# A helical minibinder on the strands and loops of Enr17x_48820

The surface we are looking at belongs to UPF0235 protein Enr17x_48820, from Planctomycetaceae. It joins a strand and turn near the N-terminus to a loop and the start of a helix near the C-terminus. An 83-residue minibinder covers it with helices 3 and 4.

Here is the target: MTTDLQLEFDGTAVLLPVRAQPKSSKNRIDGIHDGRLKVCVTQAPEKGKANKALLKVIKDGLNLRRSQIELHKGETAGLKVFRITEITPDELHQKIRDALNKSG

And here is the starting binder: MSEYFREVLRLYREFVKSDLKEAEKILEEMMRIIEKMESANELEDLMRALWRLAKKLDRKYKPFTSRLFRFLSNETERLRAEQ

Here is the predicted structure of the unmutated complex.
Amino acid sequence: MTTDLQLEFDGTAVLLPVRAQPKSSKNRIDGIHDGRLKVCVTQAPEKGKANKALLKVIKDGLNLRRSQIELHKGETAGLKVFRITEITPDELHQKIRDALNKSG
Amino acid sequence: MSEYFREVLRLYREFVKSDLKEAEKILEEMMRIIEKMESANELEDLMRALWRLAKKLDRKYKPFTSRLFRFLSNETERLRAEQ
């Protein structure tokens, strides 16, 4: 269930909290832990590379357009926030549930 | 749609016309009514309606709509977990 995910809001933009896991064996949306979406990327934690990979994994895994998503906070931290537009929080919860079910 | 659903929409329309002092009071009343609603599907419909109406809302109301949307989303997820 996605009830543990602690979404925040900036008007009609949804703020998605993410815990990044670099140097993983594969790219995946991996679960929810401590209120955050855990996302694994194969790239090393070098600035820019992991962030770009992370955005792509989230965008593709949640079937979002590139225009809908940007890194909002946490450029150099493992704890990041992505700002997502043109989606309601209920729709985002459903996309996350669907992504987690496919990986399970 | 339930009477609670209609009342929250009515209050939202008054909220967007209010000064910020009155907006706080109306927000609290909307949240009290939302707590009484028992259908997750109906809360999702309410979120969709309020989300659509909020797209052109004056930025001065953003802190209030952020609180409302967080509250409404949390209530929806709580009801879904209770099944």

Every structure and effect here comes from computation, not experiment. Each design makes substitutions in the template, meaning the best binder so far, and is compared with it.

## The rim around target Asp90

We begin with p.Glu44His and p.Glu77Ser together. Both binder glutamates lie near the target's like-charged Asp90, and Glu77 also touches target Thr3 and His93 and pairs with Arg97. This variant is predicted to be affinity-lowering. His44 hydrogen-bonds to Asp90, but Ser77 keeps only Thr3. The lost contacts may outweigh the charge relief, though we cannot separate the substitutions.

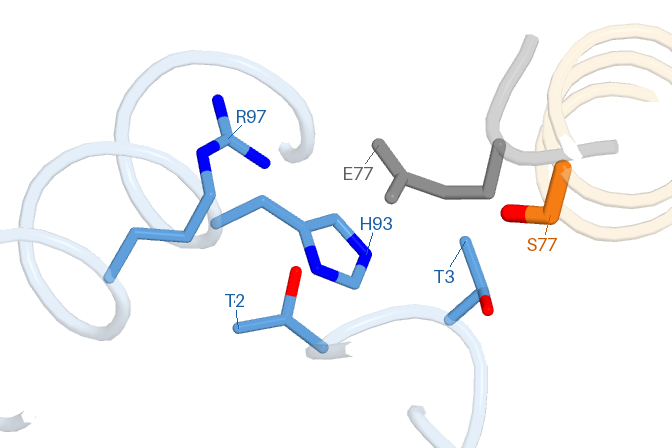
Here is p.Glu77Ser near target Thr3, His93 and Arg97, with the old side chain gray, the new one orange and target residues blue. Dashes in these pictures mark polar contacts in a single prediction; the text counts only contacts that most of the models share.

Next, p.Glu44Asn and p.Glu77Arg replace the same glutamates. The change is predicted to help binding, and becomes our template. Asn44 grazes target Asp90, Arg77 rests on target Thr3, and binder Arg48 gains a salt bridge to Asp90. A less negative binder plausibly suits this acidic rim, but the credit belongs to the pair.

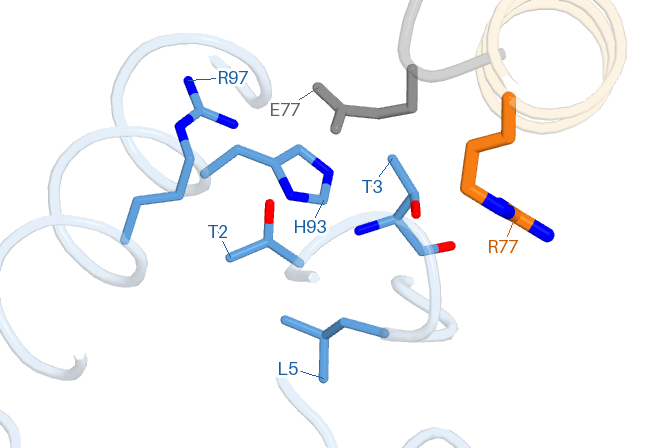
We see p.Glu77Arg near target Thr3, Leu5, His93 and Arg97.

## The face toward the target's N-terminal stretch

Now take p.Lys55Arg with p.Ser73Ile. Binder Lys55, on helix 3, brushes target Thr12, while Ser73, on helix 4, sits against target Phe9. Given these substitutions, predicted binding drops sharply. No reliable pose emerges. A branched isoleucine might crowd Phe9, but that is conjecture.

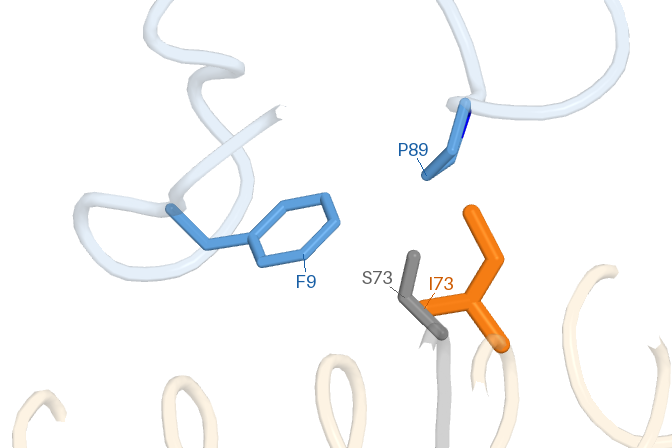
This is p.Ser73Ile beside target Phe9 and Pro89.

Binder Arg77 leans on target Thr3, and p.Arg77Trp makes it aromatic. Introduced into the template, this is a predicted setback. The indole reaches target Thr3, His93 and Arg97, but the binder shifts, and its Met47 and Trp51 leave target Phe9. Contact at the edge seems to come at the centre's expense.

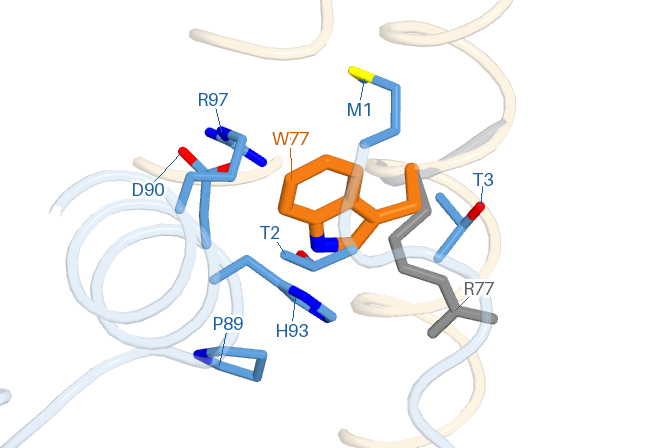
The view shows p.Arg77Trp near target Thr3, His93 and Arg97, with the old binder laid onto the new pose.

Here is p.Lys55Arg alone, replacing the lysine that skims target Thr12. It likely makes a looser binder. Arg55 finds no lasting partner, and binder Met47 and Phe69 lose target Phe9 and Gly11, respectively. The contacts do not explain why. The loss is smaller than with Ile73 included, which suggests that isoleucine added to the damage.

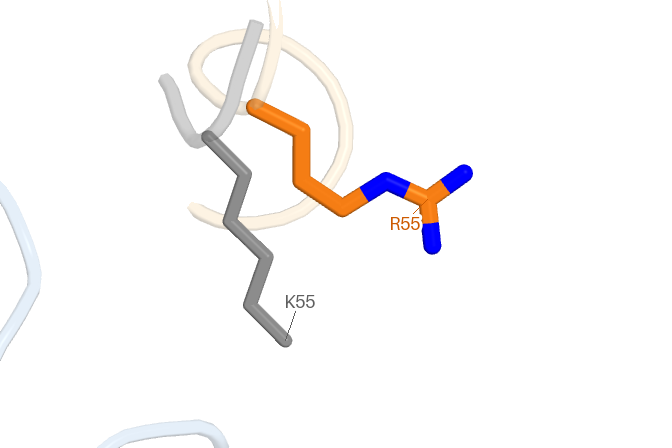
For p.Lys55Arg, the old binder is laid onto the new pose, and no target residue is close enough to draw.

Binder Ser66, on helix 4, hydrogen-bonds to the backbone of target Gly11. With p.Ser66Phe in place, predicted binding falls steeply. The complex has no dependable pose. Phenylalanine lacks the hydroxyl and is probably too large to sit so near the target's backbone.

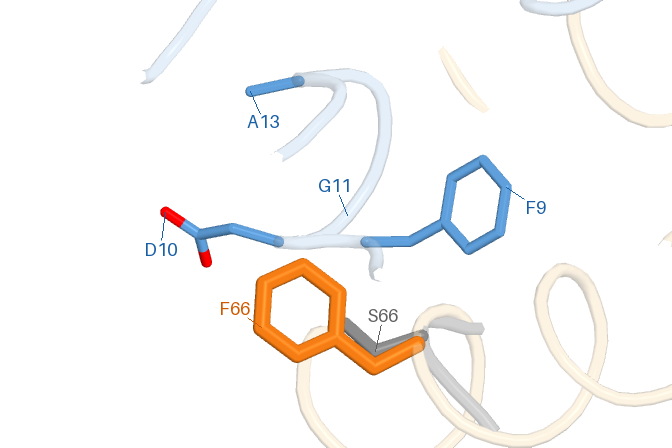
We see p.Ser66Phe near target Phe9, Asp10 and Gly11, with the variant laid onto the earlier pose.

One helical turn along, p.Arg70Gln replaces a binder arginine salt-bridged to target Glu8. This variant is predicted to be affinity-enhancing, and we carry it forward. Gln70 hydrogen-bonds to the backbone of target Leu7 and lies against Glu8 and Phe9. A shorter amide may fit this strand better than a long charged side chain.

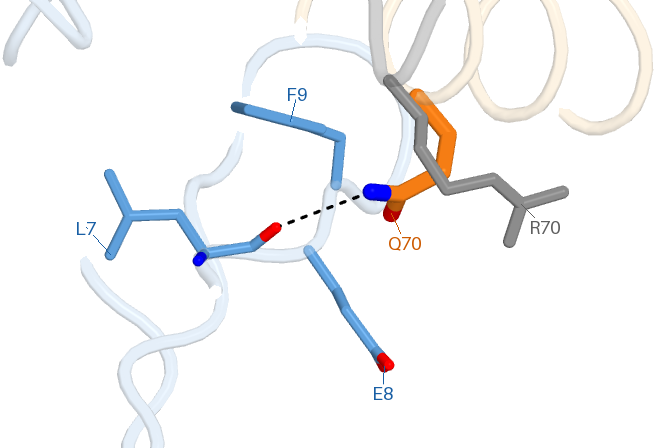
Here is p.Arg70Gln beside target Leu7, Glu8 and Phe9.

With p.Arg77Tyr we return to binder Arg77, now only lightly touching target Thr3 and Leu5. The change is expected to hurt binding. Tyrosine makes no consistent contact, the pose moves, and binder Trp51 loses target Phe9. As with tryptophan, a ring here seems to unsettle the docking.

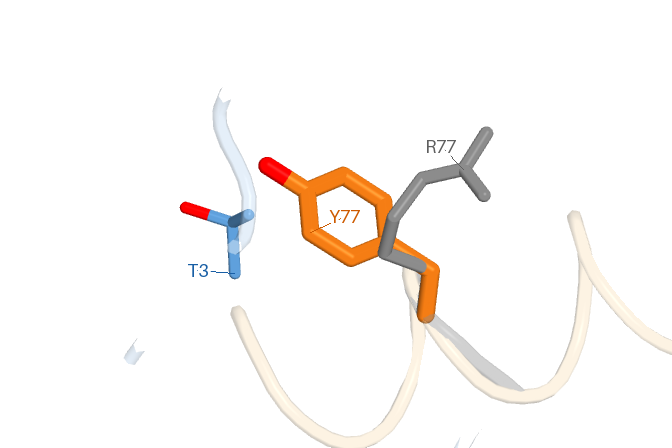
This is p.Arg77Tyr near target Thr3, with the old binder laid onto the new pose.

## Around the target's Asp10–Thr12 turn

On helix 3, p.Ala54Leu enlarges a residue that just reaches target Thr12. Predicted binding drops. Leucine does press against Thr12, but binder Trp51 loses target Phe9, and binder Asn44 and Arg48 trade target Asp90 for Thr88 and Glu91. The added bulk may nudge the helix aside.

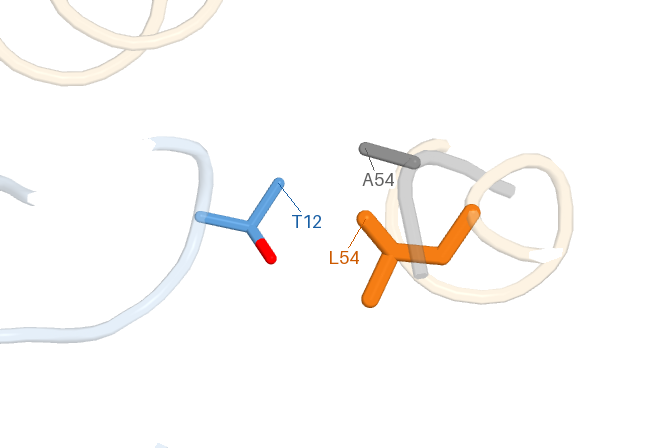
The view shows p.Ala54Leu beside target Thr12, with the old binder laid onto the new pose.

Now consider p.Lys62Gly with p.Arg80Met, both on helix 4. Lys62 lies against target Asp10 and Gly11, salt-bridging the aspartate despite the like-charged Arg83 nearby. Binder Arg80 scarcely reaches target Thr3. Together, the substitutions are a major predicted setback. Met80 settles on Thr3, but Gly62 only grazes Gly11. Losing the bridge and placing flexible glycine in a helix are plausible causes, though neither substitution is isolated.

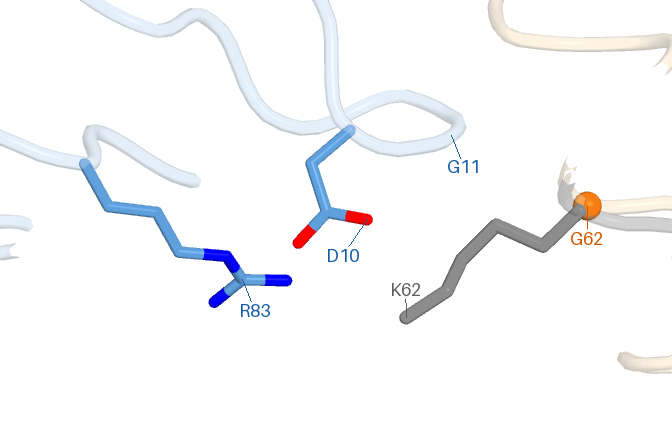
We see p.Lys62Gly near target Asp10, Gly11 and Arg83.

Binder Phe69 covers target Phe9 and Gly11, and p.Phe69Trp enlarges its ring. This likely makes the binder neither tighter nor looser, so the template stays. Tryptophan keeps Phe9 and hydrogen-bonds to the Gly11 backbone. Apparently either aromatic can serve.

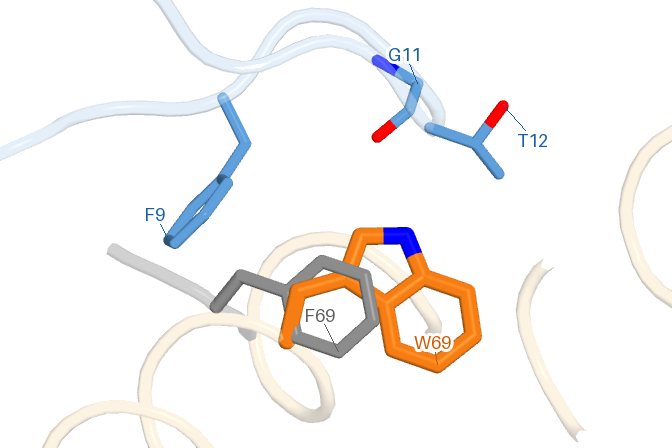
Here is p.Phe69Trp beside target Phe9, Gly11 and Thr12.

On helix 3, p.Trp51Ile replaces a ring spanning target Phe9, Thr12, Val14, Thr88 and Pro89. With isoleucine in place, predicted binding rises, and this becomes the template. Ile51 touches only Thr12, while binder Asn44 moves its hydrogen bond from target Asp90 to Thr88. The contacts alone do not explain the gain; perhaps a smaller side chain lets the helices seat more comfortably.

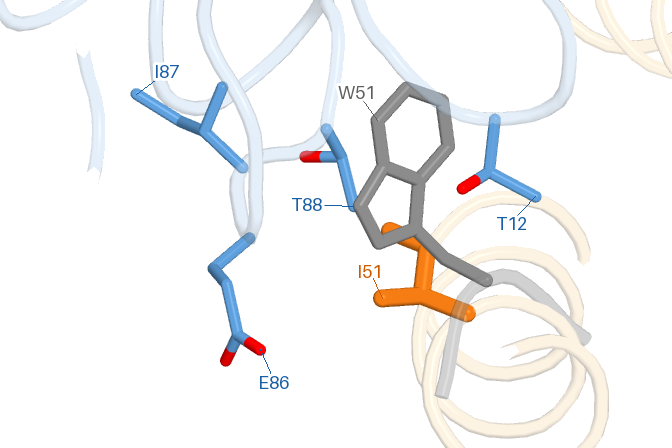
This is p.Trp51Ile near target Thr12, Glu86, Ile87 and Thr88, with the old binder laid onto the new pose.

Next come p.Asn44Ala and p.Phe69Trp. Binder Asn44 hydrogen-bonds to target Thr88 and touches Asp90, and binder Phe69 now covers target Phe9 and Thr12. The variant is predicted to be affinity-lowering. Trp69 adds target Pro89 and a bond to the Thr12 backbone, while Ala44 hardly reaches its neighbours. Suspicion falls on the missing amide, although tryptophan was neutral only on an earlier template.

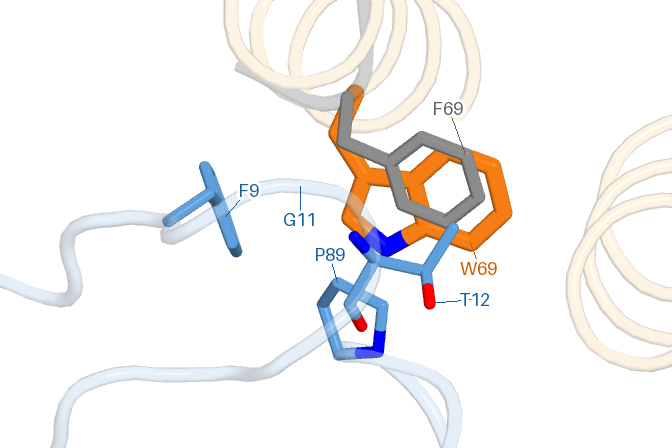
The view shows p.Phe69Trp near target Phe9, Gly11, Thr12 and Pro89.

## The flanks and the Phe9 patch

Binder Arg77 now hydrogen-bonds to the backbone of target Thr3, and p.Arg77Lys keeps its charge. The change is predicted to be neutral, and arginine stays. Lysine makes the same bond, suggesting that a long, flexible, positive donor is enough.

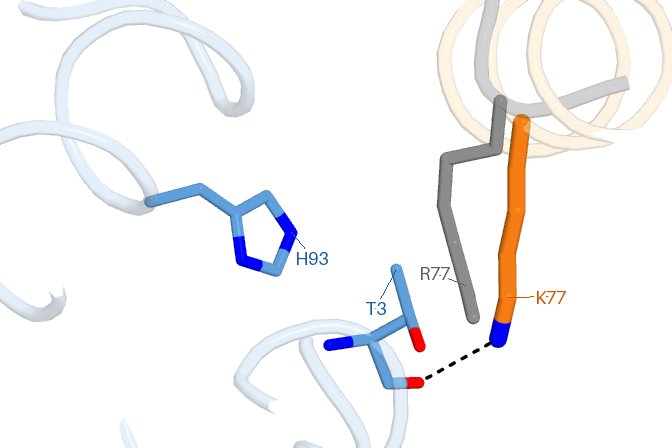
We see p.Arg77Lys near target Thr3 and His93.

With p.Ser66Leu, we revisit the binder serine bonded to the backbone of target Gly11. Predicted binding drops sharply. Leucine touches target Phe9 and Asp10 but cannot make that bond, and binder Ile51, Thr65 and Gln70 lose contacts. As with phenylalanine, both extra size and the missing hydroxyl may matter.

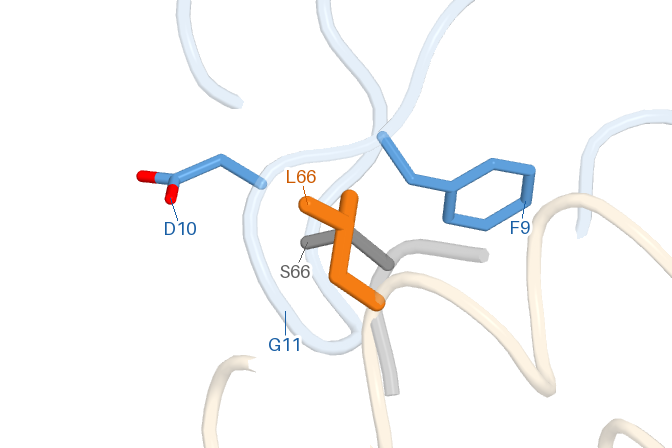
Here is p.Ser66Leu beside target Phe9, Asp10 and Gly11.

In this template, binder Lys55 forms a salt bridge with target Glu86. Introducing p.Lys55His is a neutral change for predicted binding, so we keep lysine. Histidine has no stable partner, while binder Gln70 regains its bond to the target's Leu7 backbone. The bridge appears dispensable.

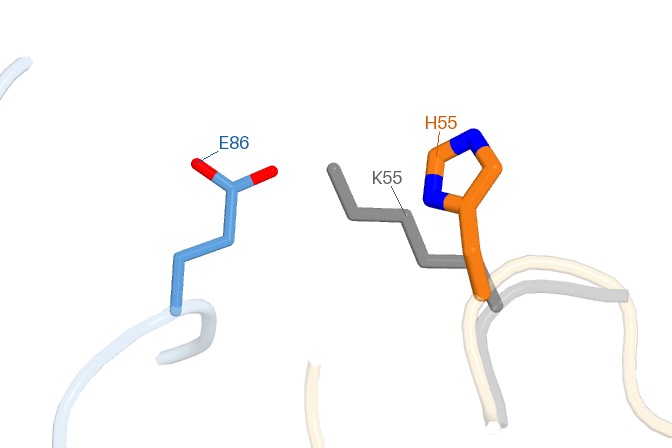
This is p.Lys55His near target Glu86.

The substitution p.Phe69Leu removes the binder ring lying on target Phe9 and Thr12. It likely makes a much looser binder. Leucine touches the same residues, but binder Gln70 and Ser73 lose Phe9 as Met47 and Ile51 gain it. Since tryptophan was tolerated, a broad aromatic face may be what organizes this patch.

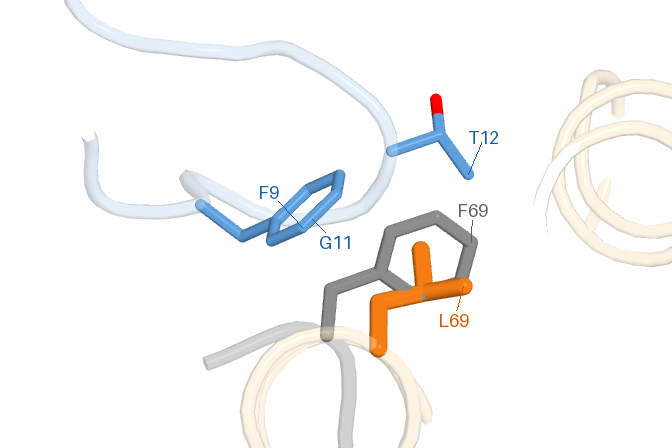
The view shows p.Phe69Leu beside target Phe9, Gly11 and Thr12.

## The whole interface

Our best design carries p.Glu44Asn, p.Trp51Ile, p.Arg70Gln and p.Glu77Arg. It is predicted to bind far better than the starting binder, with a confidently modelled interface.

Its sequence is: MSEYFREVLRLYREFVKSDLKEAEKILEEMMRIIEKMESANELNDLMRALIRLAKKLDRKYKPFTSRLFQFLSNETRRLRAEQ

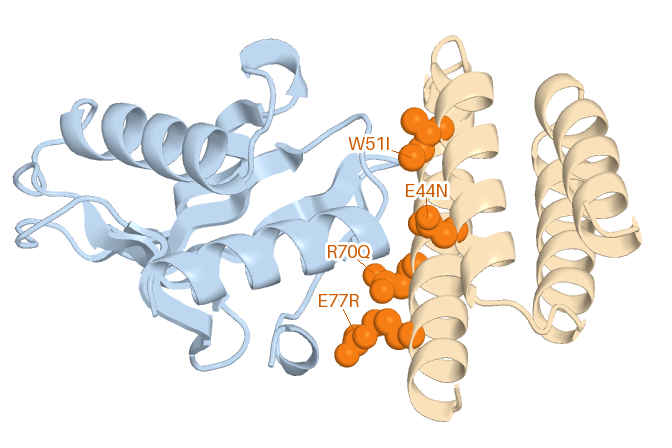
The final complex shows the target in pale blue and the binder in pale orange, with side chains that differ from the start as orange spheres.

So what does this target want? At the centre, the predictions favor an aromatic at binder position 69 over target Phe9, a small serine at 66 bonded to the target's Gly11 backbone, and glutamine at 70 along the strand. On helix 3, they prefer isoleucine to tryptophan at 51, and alanine to leucine at 54.

Around the edge, they favor asparagine at binder position 44, by target Thr88, with arginine or lysine at 77, by target Thr3. Evidence from paired substitutions also supports keeping binder Lys62 opposite target Asp10, and Ser73 small. They argue against bulky hydrophobic side chains at 66, leucine at 69, aromatic rings at 77 and arginine at 55. On this surface, touching more of the target does not by itself improve predicted binding.